How do you bind a protein surface where greasy side chains sit right beside positive charges? That is the problem posed by this site on mL53, a protein of the large subunit of the vertebrate mitochondrial ribosome. A loop offers proline and phenylalanine, strands add valines, and a helical stretch presents arginines and a tyrosine. A binder must cover the hydrophobic groups without stranding the polar ones.

Here is the target: MAASAAQVVLKTVKSISVRFCPFESNVRATREFLYAVSSSRARSSNINCDVTVDVKHDKSEPVINIIFGDGDRLVMKGAHLTTGEMLSAFNSRCIAKNQKVEEGTKK

And here is our starting binder, a nanobody: QLQLVESGGGLVQAGGSLRLSCTASGSVLDMGWFRQGPGKEREFVAVILDPGSYLYYVDSVKGRFTISRDNAKNTLYLQMNSLKSEDTAVYYCAAVDLSDTDRAYWGKGTRVTVSS

Predicted starting complex, target first:
């Protein structure tokens, strides 16, 4: 079962950078991921998370680069991933990192 | 066959303002503005993500340009303030076809010339 856009929480995310052009073919999954992390619900979960788009109209492969608050990095190349695969990879890391943050603040 | 018609270009002195418009003939998803300056490649300026809530700009225009969209009129706008000679370009409207989000259409462009 693919993760849904409604499950996106950006609490542990420092920045998301998306390089693609919405006006080219074969970018649907990358666009849908960008929609999910740009939604008002997602943005309100961490107003300090910087979501940026580097639009290049040169037919290069879409790339999503994510930097987490703990310094870890996730790079997703959009030519071969579905929206569900992207969200699953992203959300599972966010969940694991949020649990680590909560454990680190325990007495 | 989605058609995009830009308007609002012209000659303006540095520091001035212009408002560009782009009207789409059919239903669209994402819409955006690109520009091509003399001797340069076409470059991104701004995009608005449907449902119209999320805006992205190239760094060189942040704080000076505002992209907006009137869904009732099916029209995209670019308010350009504090114009610089570097903003001189042909400005192109682009839109994603709502019925096939892997298809995009481009306008023929509207020319903006900023004199110093």
């Amino acid at each position: 079962m693919a993760a849904s856009a409604a499950q996106v929480v950006l609490k542990t995310v420092k920045s998301i950078s998306v390089r693609f052009c919405p006006f080219e073919s074969n970018v649907r999954a990358t666009r849908e991921f960008l929609y999910a992390v740009s939604s008002s619900r997602a943005r309100s979960s961490n107003i300090n998370c910087d979501v940026t788009v580097d639009v290049k109209h040169d037919k290069s492969e879409p790339v999503i680069n994510i930097i987490f608050g703990d310094g870890d990095r996730l790079v997703m190349k959009g030519a071969h991933l579905t929206t569900g695969e992207m969200l699953s990879a992203f959300n599972s890391r966010c969940i694991a990192k949020n649990q680590k943050v909560e454990e680190g603040t325990k007495k | 066959q989605l058609q995009l018609v830009e308007s609002g270009g012209g000659l303006v002195q540095a520091g001035g303002s212009l408002r560009l418009s782009c009207t789409a003939s059919g239903s669209v998803l994402d819409m955006g503005w690109f520009r091509q300056g003399p001797g340069k490649e076409r470059e991104f300026v701004a995009v608005i993500l449907d449902p119209g809530s999320y805006l992205y700009y190239v760094d060189s225009v942040k704080g000076r340009f505002t992209i907006s969209r009137d869904n009732a009129k099916n029209t995209l706008y670019l308010q350009m303030n504090s114009l610089k000679s570097e903003d001189t370009a042909v400005y192109y409207c682009a839109a994603v076809d709502l019925s096939d989000t892997d298809r995009a259409y481009w306008g023929k462009g509207t020319r903006v010339t900023v004199s110093s």

Numbering runs sequentially along each chain, not by an antibody scheme. Every structure and change in binding described here is computed, not measured. Each trial makes replacements in the best binder so far, which we call the incumbent.

The first trial combines V to I at position 47 with T to W at position 101. The valine rests on target F23, and the threonine's backbone hydrogen bonds to target R31. Introducing the pair is predicted to leave binding intact, so the incumbent stays. The isoleucine also reaches target P22, while the tryptophan keeps the backbone bond and lies against target R31, E32 and Y35. Touching more surface does not necessarily pay.

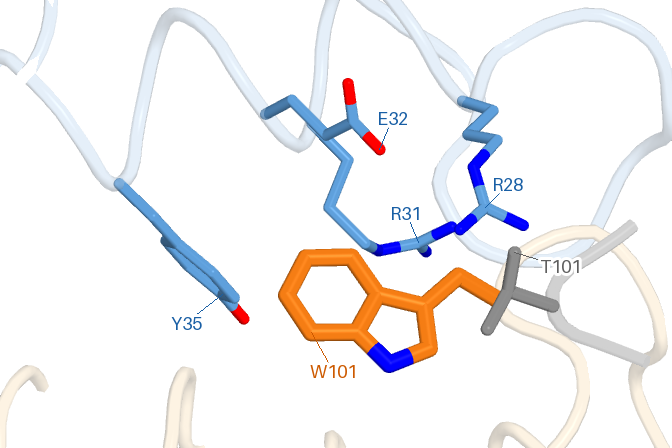
T to W at binder position 101, with the old side chain gray, the new one orange, and target R28, R31, E32 and Y35 blue. These views use one predicted model apiece and draw its polar contacts as dashes; some don't hold up in repeat predictions, and the text doesn't count them.

Next comes V to N at position 96, where the valine sits against target F23 and R31. In this variant, predicted recognition is about the same, and we keep the valine. The asparagine still touches F23 and hydrogen bonds to target R31 and the backbone of target P22. Those bonds may only repay the cost of taking an amide out of water.

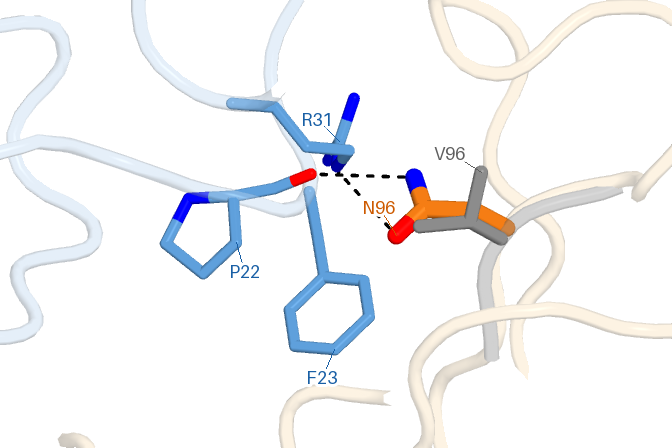
V to N at position 96, with target P22, F23 and R31.

Now take D to T at position 30, Y to D at position 54 and A to Y at position 94. The aspartate touches target F23, forms a salt bridge with target R31 and hydrogen bonds to target Y35. The tyrosine meets target S38, and the alanine meets F23. The predicted outcome is a greatly destabilized complex, and the set is dropped. No reliable bound arrangement emerges, so crowding of F23 by the new tyrosine is only a guess.

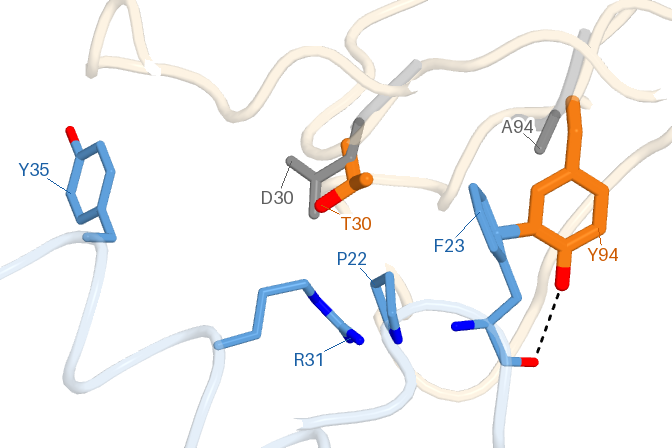
D to T at position 30 and A to Y at position 94, with target P22, F23, R31 and Y35.

We turn to Y to F at position 56, which lies on target V53, and T to N at position 101, whose backbone bonds to target R31. Introducing both is expected to leave binding much as it is, and neither is kept. The phenylalanine touches target T52 and V53, suggesting that the hydroxyl is dispensable. The asparagine preserves the backbone bond and reaches target R28.

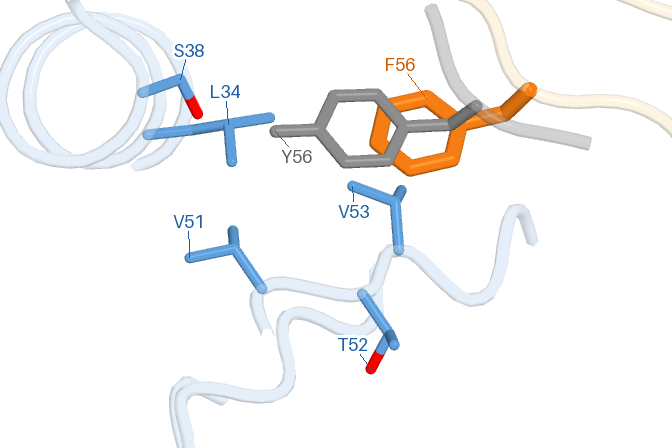
Y to F at position 56, with target L34, S38, V51, T52 and V53.

What about L to H at position 49, where the leucine leans on target Y35? Modelled recognition is poorer, so the leucine stays. Histidine still touches Y35, while binder D102 loses its hydrogen bond to the backbone of target N26. A flat, polar ring probably suits this spot less well than an aliphatic chain.

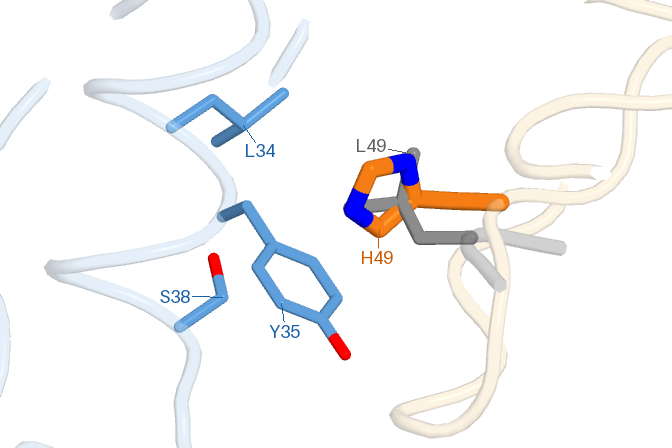
L to H at position 49, with target L34, Y35 and S38.

Then we have D to E at position 30, lengthening the acid that engages target F23, R31 and Y35. The computed outcome is an essentially unchanged complex, and the aspartate remains. Glutamate leaves F23 but keeps both the salt bridge to R31 and the hydrogen bond to Y35, so the extra carbon seems easily accommodated.

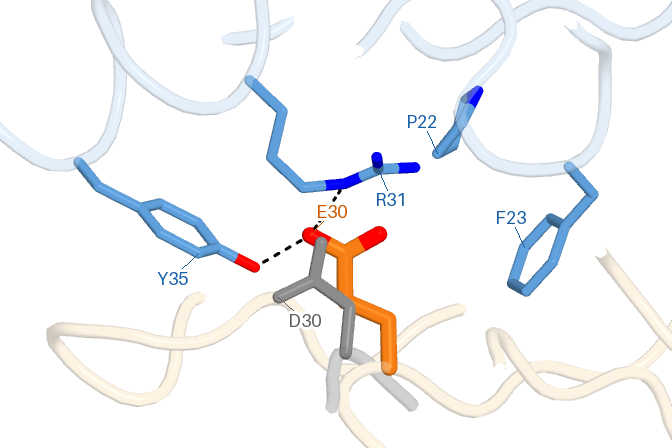
D to E at position 30, with target P22, F23, R31 and Y35.

The next trial pairs D to L at position 30 with D to F at position 50. The first aspartate is the partner of target R31, and the second bonds through its backbone to target Y35. Introducing these is predicted to leave binding intact, and the incumbent holds. The polar bonds go, but the leucine covers target P22 and F23, and the phenylalanine covers target L34 and Y35. Hydrophobic burial may be making up for the salt bridge.

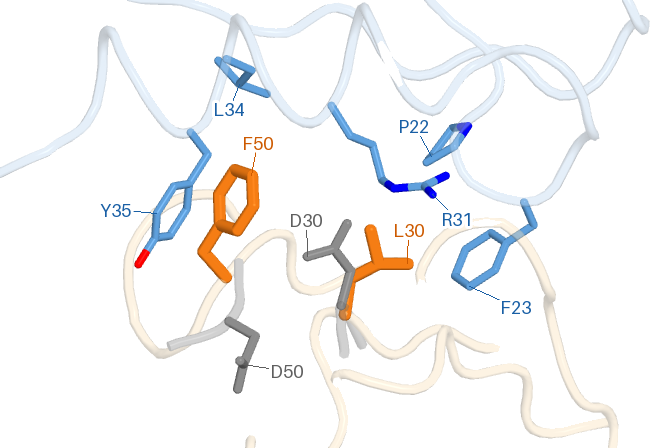
D to L at position 30 and D to F at position 50, with target P22, F23, R31, L34 and Y35.

Now consider D to F at position 30, L to F at position 49 and D to Y at position 102. On the target, the old residues engage R31 and its neighbours, Y35, and the N26 backbone, respectively. Predicted recognition is poorer, and the variant is set aside. Its placement on the target is too uncertain for contacts to tell us why.

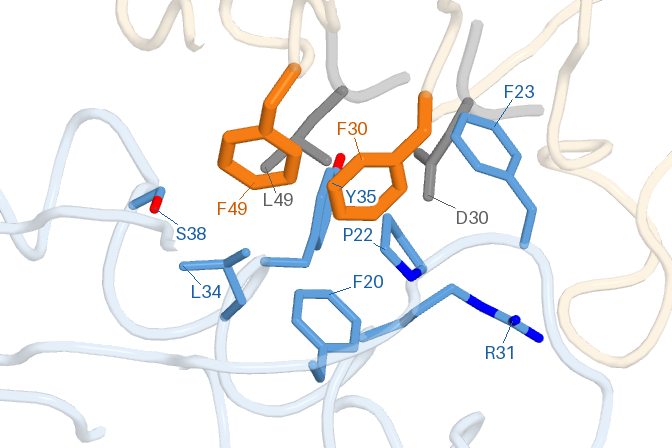
D to F at position 30 and L to F at position 49, with target residues including F23, R31 and Y35.

Next are P to A at position 51, T to G at position 101 and A to T at position 104. The proline makes no lasting contact, the threonine has its backbone bond to target R31, and the alanine touches target F23. The predicted outcome is a more stable complex, and this becomes the incumbent. Binder A51 meets target Y35, G101 keeps the backbone bond, and T104 both touches F23 and hydrogen bonds to its backbone. Binder Y54 also settles against target L34 and V53. The new hydrogen bond is an appealing explanation, but we cannot divide the credit.

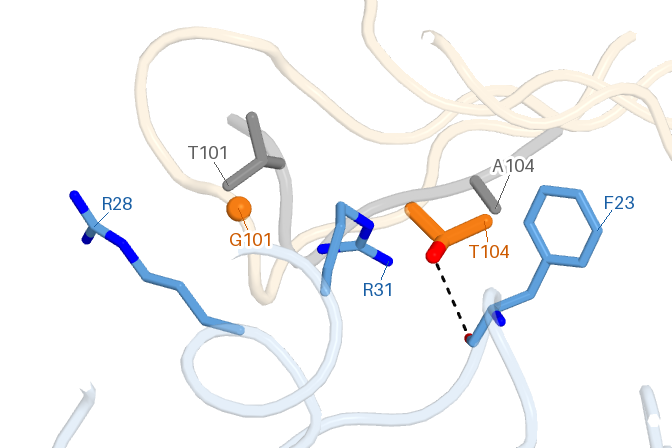
T to G at position 101 and A to T at position 104, with target F23, R28 and R31.

We move to Y to F at position 54. This tyrosine now lies on target L34, S38 and V53 and hydrogen bonds to S38. Introducing phenylalanine is expected to leave binding about level, so the tyrosine stays. The ring keeps its neighbours and loses the hydrogen bond, which apparently contributes little.

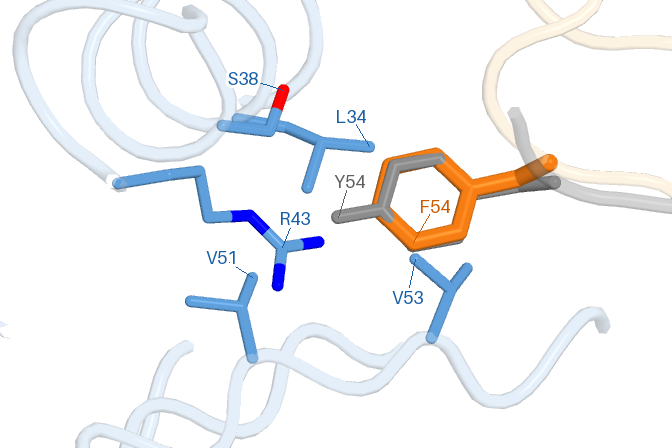
Y to F at position 54, with target residues including L34, S38 and V53.

Take L to Y at position 29, L to F at position 49 and V to T at position 96. In the incumbent, L29 touches target R31, L49 sits among target F20, P22 and V53, and V96 touches target F23 and R31. Modelled recognition is far poorer, and nothing is kept. The tyrosine adds target Y35, the phenylalanine trades V53 for Y35, and the threonine loses R31. Binder Y54 also comes off target L34 and V53. Added bulk may disturb the fit, though no replacement is isolated.

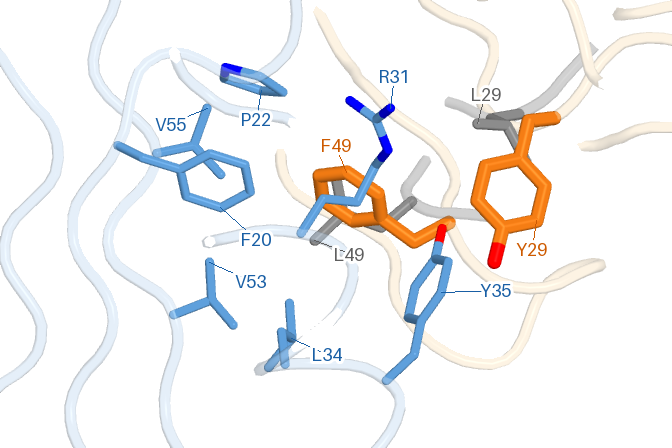
L to F at position 49 and L to Y at position 29, with target residues including F20, P22, R31 and Y35.

Then come A to T at position 95, which only grazes target F23, and G to K at position 101, with its backbone bond to target R31. The computed outcome is a less stable complex, so the incumbent stands. The threonine remains peripheral, while the lysine loses the backbone bond and merely brushes target S25. A positive charge may be unwelcome here, near the target's arginines.

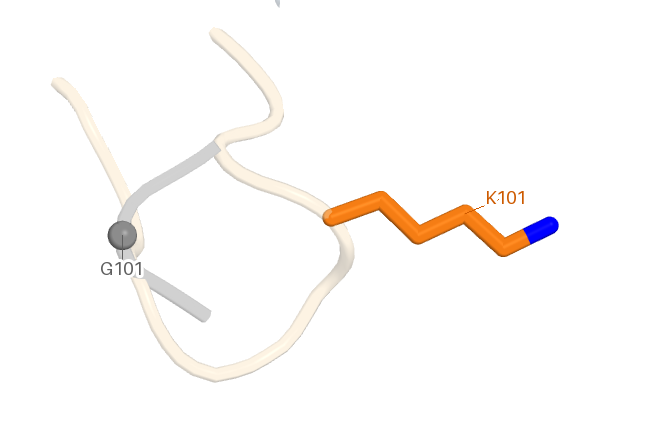
G to K at position 101, with the old binder overlaid on the new pose and no target residue near enough to draw.

Now we pair D to V at position 30, salt-bridged to target R31, with V to Q at position 96, resting on target F23 and R31. Introducing them is predicted to lower binding sharply, and both are discarded. The new valine touches F23 and R31, and the glutamine hydrogen bonds to R31, but the salt bridge and the backbone bond from binder G101 are gone. A neutral amide may be poor compensation for that arginine.

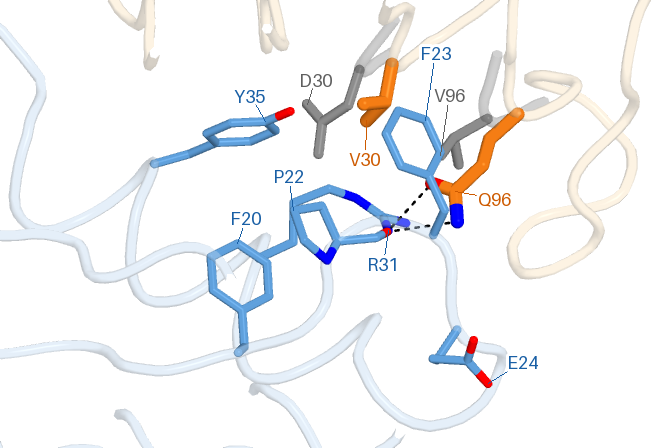
D to V at position 30 and V to Q at position 96, with target residues including F23 and R31.

What about G to N at position 52, where the glycine has no regular partner? Predicted recognition is better, giving us a new incumbent. The asparagine hydrogen bonds to target R43, while binder Y54 gives up its contact with target L34 and its bond to target S38. The gain belongs to this replacement, perhaps through the new bond or a change in loop shape.

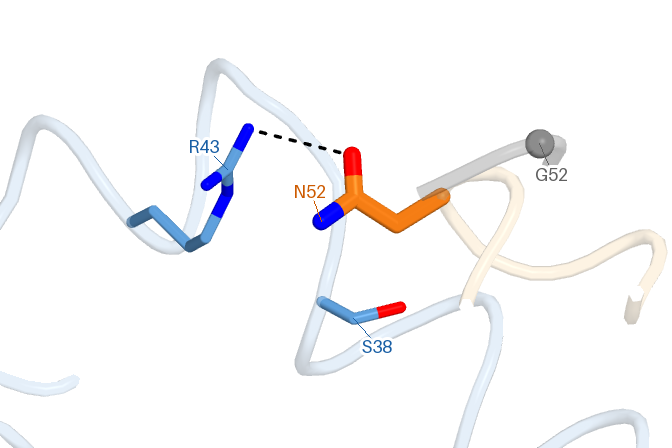
G to N at position 52, with the old binder overlaid on the new pose, beside target S38 and R43.

Next are L to A at position 55 and L to R at position 98. Neither leucine holds a contact with the target. The modelled outcome is a stabilized complex, and both are carried forward. The alanine stays out of contact. The arginine forms a salt bridge with target E32, though it also approaches the like charges of target R28 and R31, and the bond from binder N52 to target R43 disappears. Attraction may outweigh repulsion, but the alanine could also help indirectly.

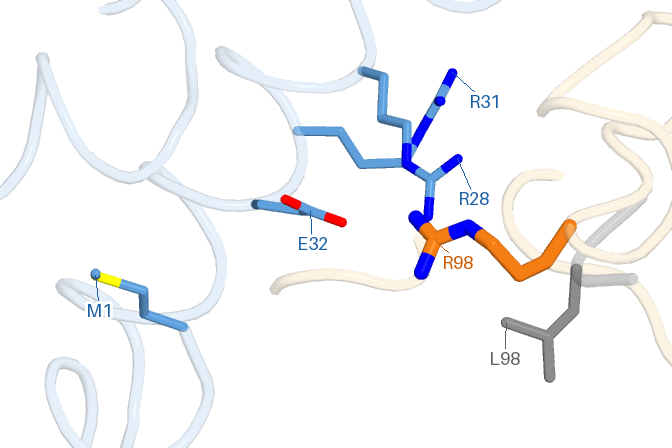
L to R at position 98, with target M1, R28, R31 and E32.

We come to V to T at position 28, another residue without a consistent partner. Introducing it is expected to leave binding intact, and the valine stays. The similarly shaped threonine finds no partner either, which probably explains the indifference.

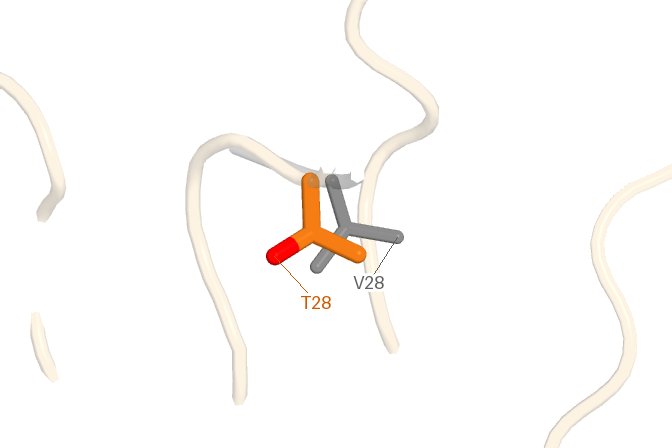
V to T at position 28, with no target residue near enough to draw.

Consider D to S at position 30 and R to L at position 98, whose old side chains form salt bridges with target R31 and E32, respectively. Predicted recognition is far poorer, so the charged residues stay. The serine only skims target F23 and R31, and the leucine makes no lasting contact. Losing both bridges with no new packing in return is the likely cause.

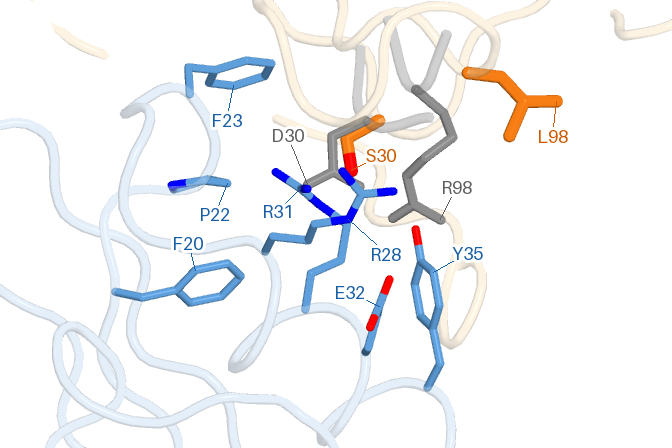
D to S at position 30 and R to L at position 98, with target residues including F23, R28, R31 and E32.

Then there is A to G at position 51, where the alanine nestles against target L34 and Y35. The computed outcome is a destabilized complex, and we keep the alanine. Glycine loses both contacts, suggesting that the methyl group fills useful space and perhaps steadies the loop.

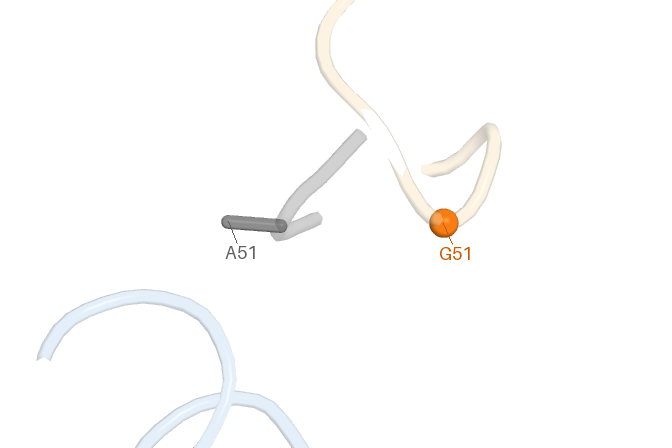
A to G at position 51, with the old binder overlaid on the new pose and no target residue near enough to draw.

Now take S to G at position 53 and Y to K at position 54. The serine has no regular partner, and the tyrosine by now only grazes target R43. Introducing the pair is predicted to raise binding, and it becomes the incumbent. Neither new residue keeps a contact with the target, so the contacts do not explain the gain.

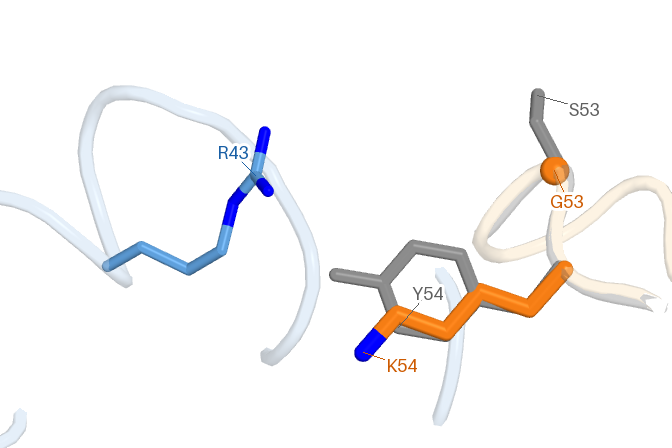
Y to K at position 54 and S to G at position 53, with target R43.

That incumbent is the best design overall, with a confidently modelled interface and far better predicted binding than the start. Its new residues are A51, N52, G53, K54, A55, R98, G101 and T104.

Here is its sequence: QLQLVESGGGLVQAGGSLRLSCTASGSVLDMGWFRQGPGKEREFVAVILDANGKAYYVDSVKGRFTISRDNAKNTLYLQMNSLKSEDTAVYYCAAVDRSDGDRTYWGKGTRVTVSS

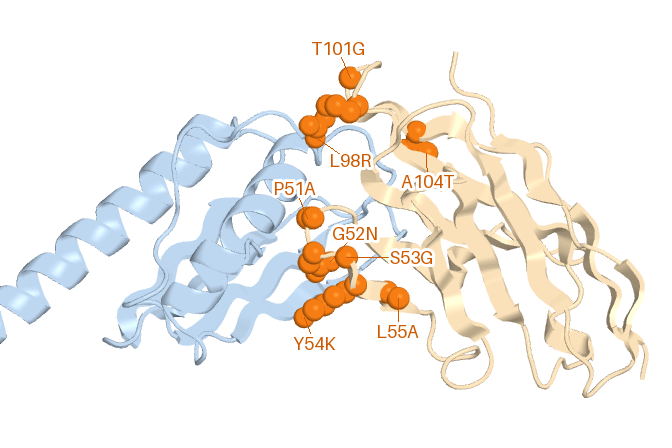
The whole final complex, with the target pale blue, the binder pale orange, and side chains that differ from the start as orange spheres.

So what does this target want? The predictions favor a hydrophobic enclosure for target F23, built from binder F34, V47, A94 and V96, with T104 adding a hydrogen bond to the target's backbone. Binder F44 and Y56 extend the cover toward target V53, V55 and H57. They favor leucine at 49, against target F20 and P22, and alanine at 51, against target L34 and Y35.

For the charged side, they favor acids at binder positions 30 and 102, both paired with target R31 in the final model. Asparagine at 52 is preferred to glycine, and arginine at 98 arrives in a favorable pair, although neither one's polar contact persists in that model.

They argue against rings at 49 and glycine at 51, and, less directly, against lysine at 101. And they counsel care with the acid at 30: the only variant that gives it up without a predicted loss brings new hydrophobic packing at both 30 and 50.